# A minibinder against a C39 family peptidase

The target is a C39 family peptidase from Pseudomonadota, possibly a single domain of it: MGLNLEGKEPTCGHNSCAMVLDTLGKPVNVESLIATLKPTQEGILSKEVSNLLSKNNVENLFLNGRTINDISRYTDKGTPVIVRITDSKNPKEFSHFVVVDGITERAGQKVVAIRDPHGKSYFSPLETFKNAFTGEAIIPRNFK

The starting design is a 78-residue minibinder: NEDDNDDDSLDELEKLMEKYRNNPFLKRLLEKVMSMSFKEFKKIFSDKEAKELDYYQRKGKFKKAFSIAEKHRKEVMQ

The site combines a target strand, Leu61 to Asn64, the loop residues Gly65, Arg66 and Arg141, and a helix bearing Asp70, Arg73 and Tyr74. Binder helix 1 lies against Leu61, Leu63, Tyr74 and Arg141, helix 2 and the following loop meet the strand, and helices 4 and 5 reach Arg66. All structures and outcomes here are computed, and none is backed by experiment.

Each round makes substitutions in the binder and compares the result with the baseline, the best design up to that point.

## The binder's loops and helix 4

Round 1 combines Asn1Ala and Arg58Met, and the modelled interface deteriorates. In the baseline, Asn1 makes no lasting contact, while Arg58 in helix 4 grazes target Gly65, Arg66 and Asp70. The variant cannot be placed reliably on the target. Losing a positive charge near Asp70 may matter, but the two substitutions cannot be separated.

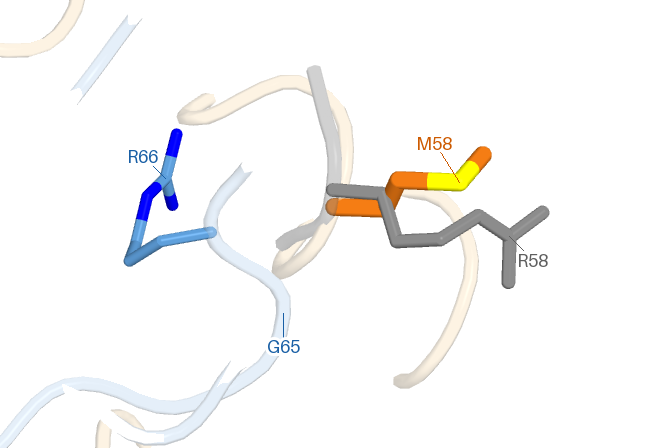
Arg58Met beside target Gly65 and Arg66, with the old side chain gray, the new one orange and target residues blue. Here and below, any dashes link polar atoms that lie close in one sampled model; the discussion ignores those that don't recur across predictions.

Round 2 tries Asn5Asp, and predicted affinity stays about level. Neither the amide nor the acid at this position in the N-terminal loop holds on to the target, so the added charge has no steady partner.

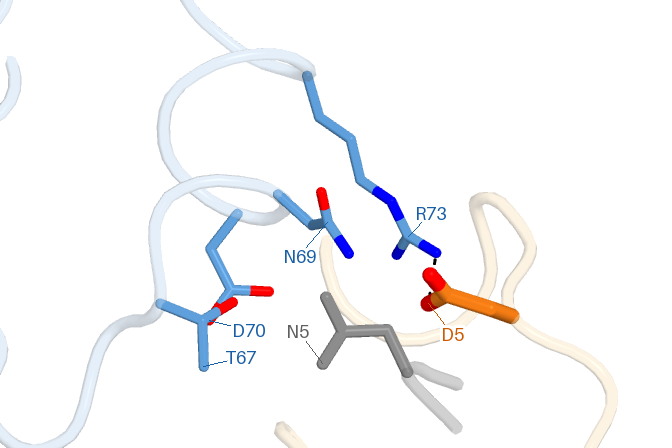
Asn5Asp with target Thr67, Asn69, Asp70 and Arg73.

Met36Ile, in round 3, is computed to be strongly unfavorable. Met36, in the loop after helix 2, only brushes target Asn64, yet the variant has no dependable pose. So light a contact does not explain the loss. Isoleucine branches at its β-carbon and may distort the loop beside binder residues 34 and 35, which lie against the strand.

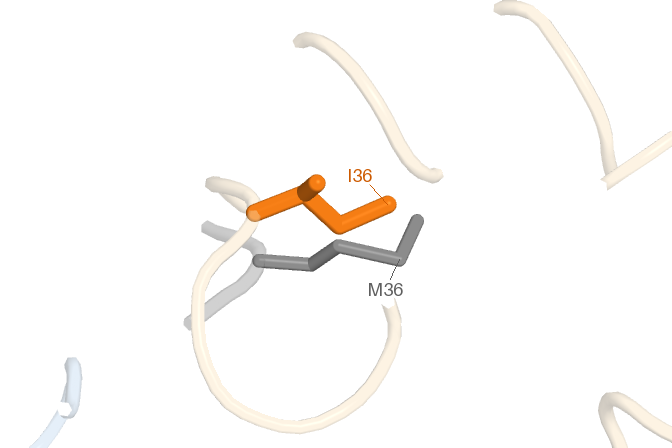
Met36Ile, with no target residue near enough to draw.

With Gln57His in round 4, predicted affinity falls. Gln57 in helix 4 rests against target Asn64 and forms a backbone hydrogen bond with Arg66. The histidine variant finds no convincing placement, which suggests that a shorter, stiffer ring cannot reproduce the fit of the flexible amide.

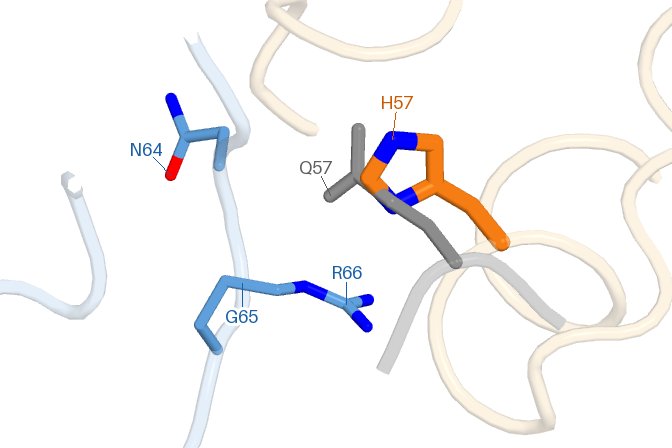
Gln57His with target Asn64, Gly65 and Arg66.

## Around target Leu61, Leu63 and Tyr74

Round 5 pairs Asp7Glu with Met34Ile, and the modelled interface improves. In the N-terminal loop, the salt bridge from Asp7 to target Arg73 gives way to a glancing contact from Glu7. In helix 2, Ile34 keeps both interactions of the methionine: packing against target Leu63 and a hydrogen bond between its backbone and that of Asn64. A more rigid hydrophobic side chain may suit this spot, though neither substitution is tested alone. Both enter the baseline.

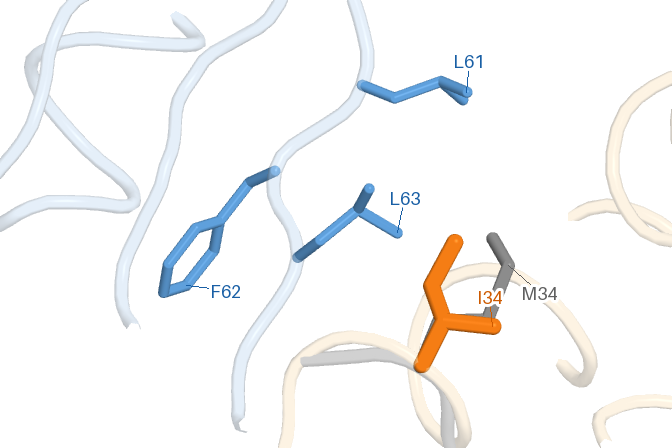
Met34Ile with target Leu61, Phe62 and Leu63.

Predicted affinity rises again in round 6 with Leu10Met. Leu10 in helix 1 lies against target Arg73 and Tyr74, and Met10 keeps both while also reaching Asp70. Its longer, unbranched chain probably fits more fully along the target helix, where even charged residues offer nonpolar carbons to pack against. Binder Leu13 loses its contact with target Leu61, but the balance is positive and Met10 is carried forward.

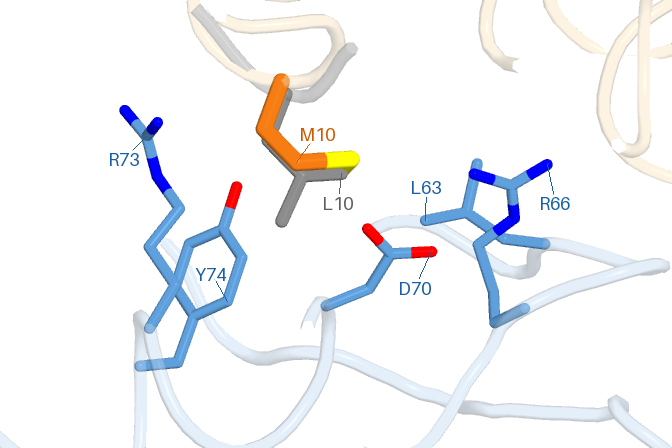
Leu10Met with target Leu63, Arg66, Asp70, Arg73 and Tyr74.

Round 7 brings Asp6Asn, Met17Leu and Arg21Lys, a set computed to be favorable. Loop positions 6 and 21 have no persistent target contact in either this variant or the baseline. In helix 1, Leu17 covers target Leu61 as Met17 does, while elsewhere binder Asp8 loses a salt bridge to target Arg73. These contacts do not account for the gain, although leucine has less flexibility to give up on binding. All three substitutions join the baseline.

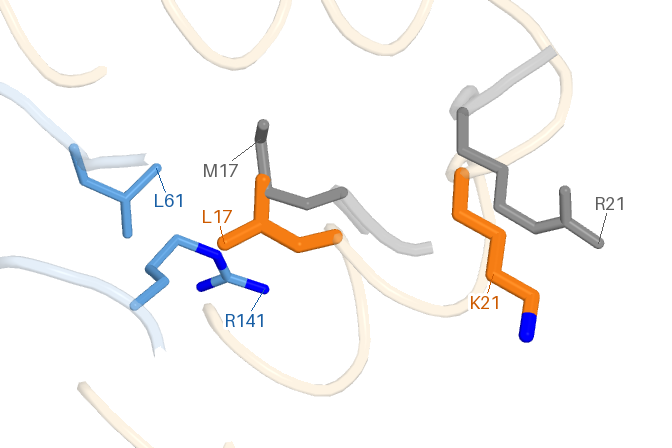
Met17Leu and Arg21Lys with target Leu61 and Arg141.

In round 8, Glu14Met, Leu17Phe and Arg58Tyr go in together, and the modelled interface deteriorates sharply. Baseline Glu14 in helix 1 forms a hydrogen bond with target Tyr74 and a salt bridge with Arg141, and methionine can replace neither. The new aromatic rings also add bulk where Leu17 meets target Leu61 and where Arg58 skims Gly65 and Arg66. No reliable pose emerges, and any of the three could contribute.

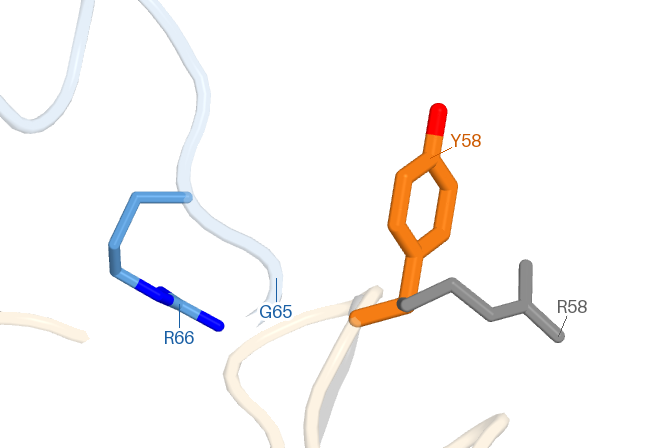
Arg58Tyr, laid onto the earlier design's pose, with target Gly65 and Arg66.

## Around target Asn64 and Arg66

Ser37Asn lowers predicted affinity in round 9. Serine and asparagine at this loop position both make only marginal contact with target Asn64, so the contacts leave the decline unexplained. The loop may simply accommodate the smaller residue more easily.

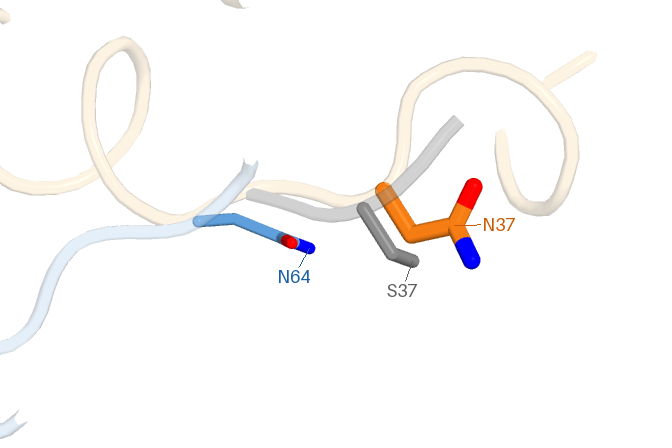
Ser37Asn with target Asn64.

Round 10 combines Leu17Phe, Gln57Arg and Phe62Tyr, and predicted affinity falls steeply. Each alters a baseline contact: Leu17 with target Leu61, Gln57 with Asn64 and Arg66, and the binder's Phe62, in helix 5, with Arg66. The variant's placement is uncertain. Arg57 would bring a positive charge close to target Arg66, a plausible source of repulsion, but crowding from either new ring is also possible.

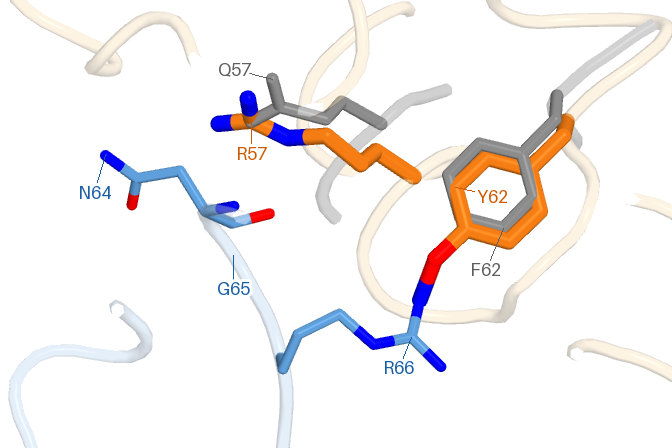
Gln57Arg and binder Phe62Tyr with target Asn64, Gly65 and Arg66.

The pair in round 11, Arg58Leu and Phe62Leu, is computed to be highly unfavorable. Leu58 retains the arginine's faint contact with target Gly65 and Arg66, but Leu62 no longer engages the target. A flat aromatic ring is a good partner for an arginine side chain, so losing the packing of binder Phe62 against Arg66 is a likely cause. The charge removed at position 58 may also play a part.

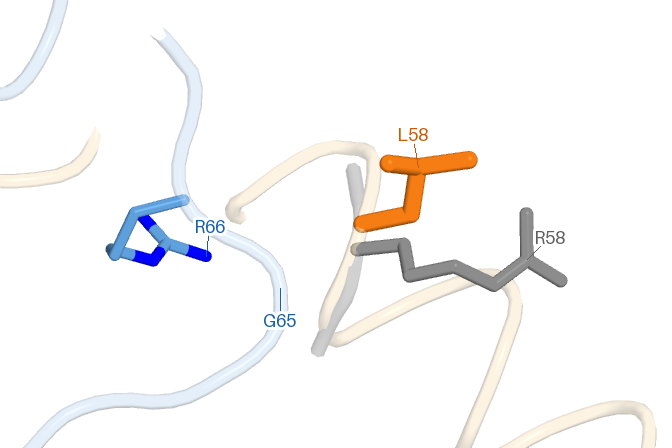
Arg58Leu with target Gly65 and Arg66.

## Along binder helices 1 and 2

Round 12 makes Leu29Ile, and the modelled interface is essentially unchanged. This helix 2 position has no sustained target contact with either isomer, and the binder appears to absorb the change in shape. Leu29 stays.

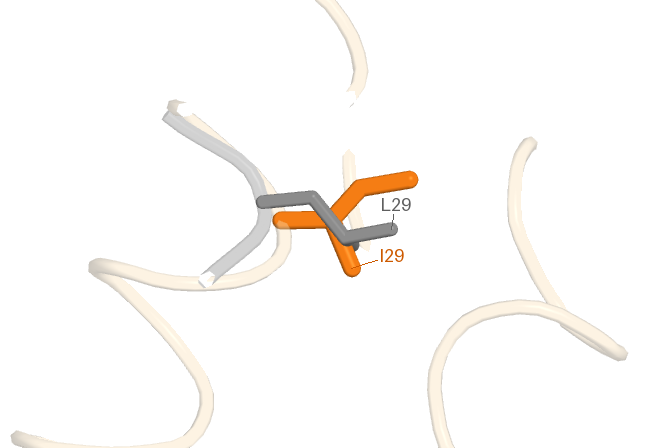
Leu29Ile, with no target residue within drawing range.

Glu12Gln, in round 13, is computed to be about neutral. Neither residue at this helix 1 position engages the target. Binder Asp8 regains its salt bridge with target Arg73 without a clear benefit, suggesting that this pairing counts for little. The baseline keeps Glu12.

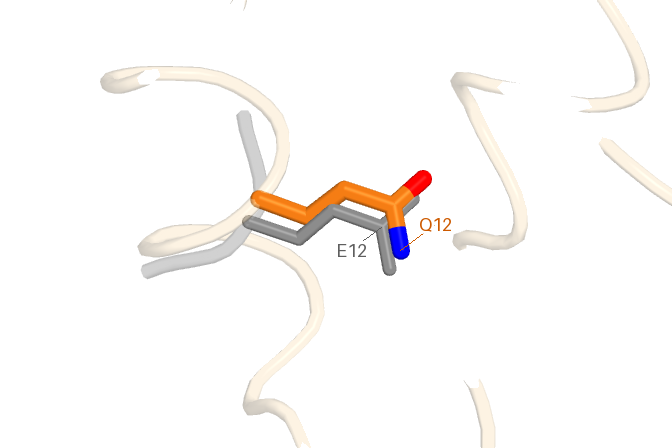
Glu12Gln, with no target residue close enough to show.

Round 14 joins Leu17Phe to Ser35Phe, and predicted affinity drops a long way. In the baseline, Leu17 meets target Leu61, and the small loop residue Ser35 sits against target Phe62. With two rings in their place, the binder has no well-defined pose, perhaps because there is too little room along the strand. Every variant containing Phe17 fares very poorly, which makes it suspect, but it never appears alone.

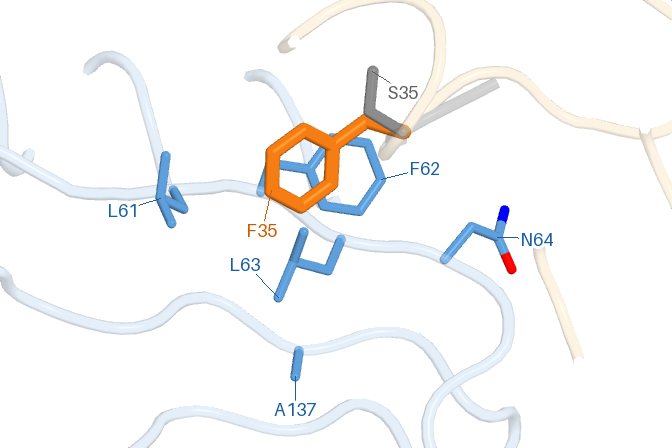
Ser35Phe, laid onto the earlier design's pose, with target Leu61, Phe62, Leu63, Asn64 and Ala137.

Asp11Trp, Ile34Val and Met36Leu leave predicted affinity much the same in round 15, and none is kept. In helix 1, Trp11 gives up the salt bridge from Asp11 to target Arg73 and gains no stable contact. Val34 preserves the packing against Leu63 and the backbone hydrogen bond with Asn64, and Leu36 brushes Asn64 as methionine does. Tolerance of leucine here fits the idea that β-branching is the trouble in round 3, though the baselines differ and effects in this trio could offset each other.

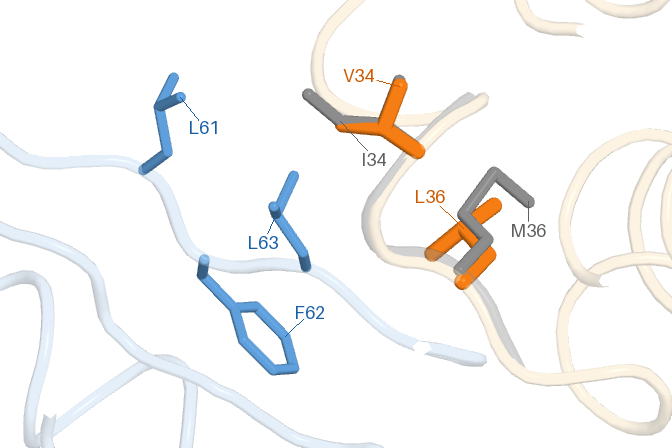
Ile34Val and Met36Leu with target Leu61, Phe62 and Leu63.

In round 16, the modelled interface deteriorates with Glu14Ile. The glutamate's hydrogen bond to target Tyr74 and salt bridge to Arg141 are replaced by a mere graze of Arg141. Binder Met10 also loses its packing against target Asp70 and Arg73, and binder Leu13 loses target Leu63. This single substitution suggests that Glu14 both supplies polar interactions and helps seat helix 1.

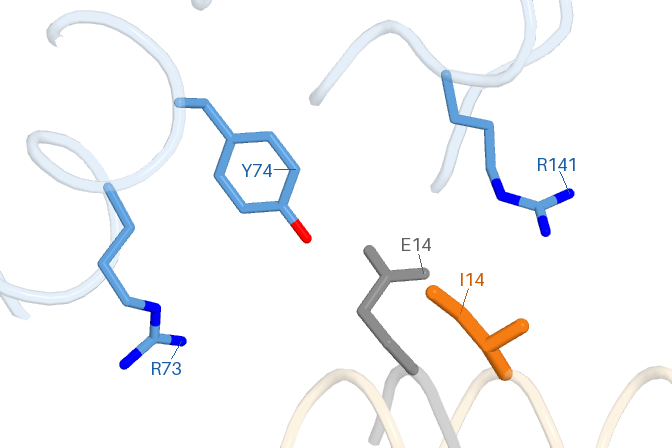
Glu14Ile with target Arg73, Tyr74 and Arg141.

## The whole interface

The best design is the baseline set in round 7, carrying Asp6Asn, Asp7Glu, Leu10Met, Met17Leu, Arg21Lys and Met34Ile. Its interface is modelled with confidence and is predicted to be far better than that of the starting design.

Its sequence is: NEDDNNEDSMDELEKLLEKYKNNPFLKRLLEKVISMSFKEFKKIFSDKEAKELDYYQRKGKFKKAFSIAEKHRKEVMQ

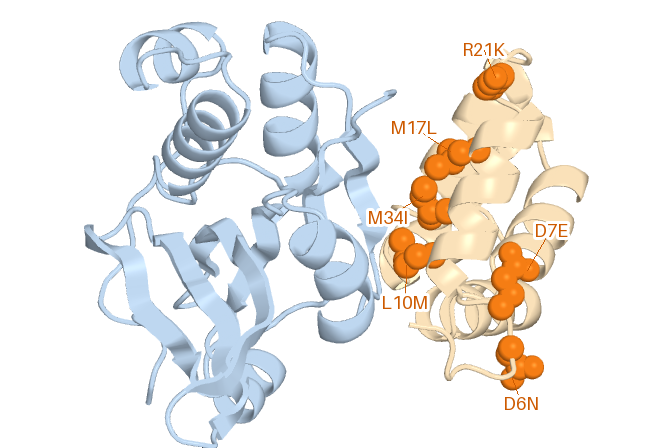
The final complex, with the target pale blue, the binder pale orange and side chains that differ from the start as orange spheres.

The predictions favor medium-sized aliphatic side chains over the target's nonpolar surface. On helix 1, these are Met10 along target Asp70, Arg73 and Tyr74, Leu13 on Leu63, and Leu17 on Leu61. On helix 2, isoleucine or possibly valine at position 34 covers target Leu63 while its backbone pairs with Asn64, and the small Ser35 follows against target Phe62.

Around this patch, the models favor an acid at binder position 14 for target Tyr74 and Arg141, glutamine at 57 for Asn64 and Arg66, and probably phenylalanine at 62 for Arg66. Salt bridges to target Arg73, including the one from binder Asp11, seem more dispensable.

The predictions argue against isoleucine at binder positions 14 and 36, asparagine at 37 and histidine at 57. Aromatic bulk at 17 or 35 and replacement of Arg58 or binder Phe62 also look risky, although that evidence comes only from combined substitutions.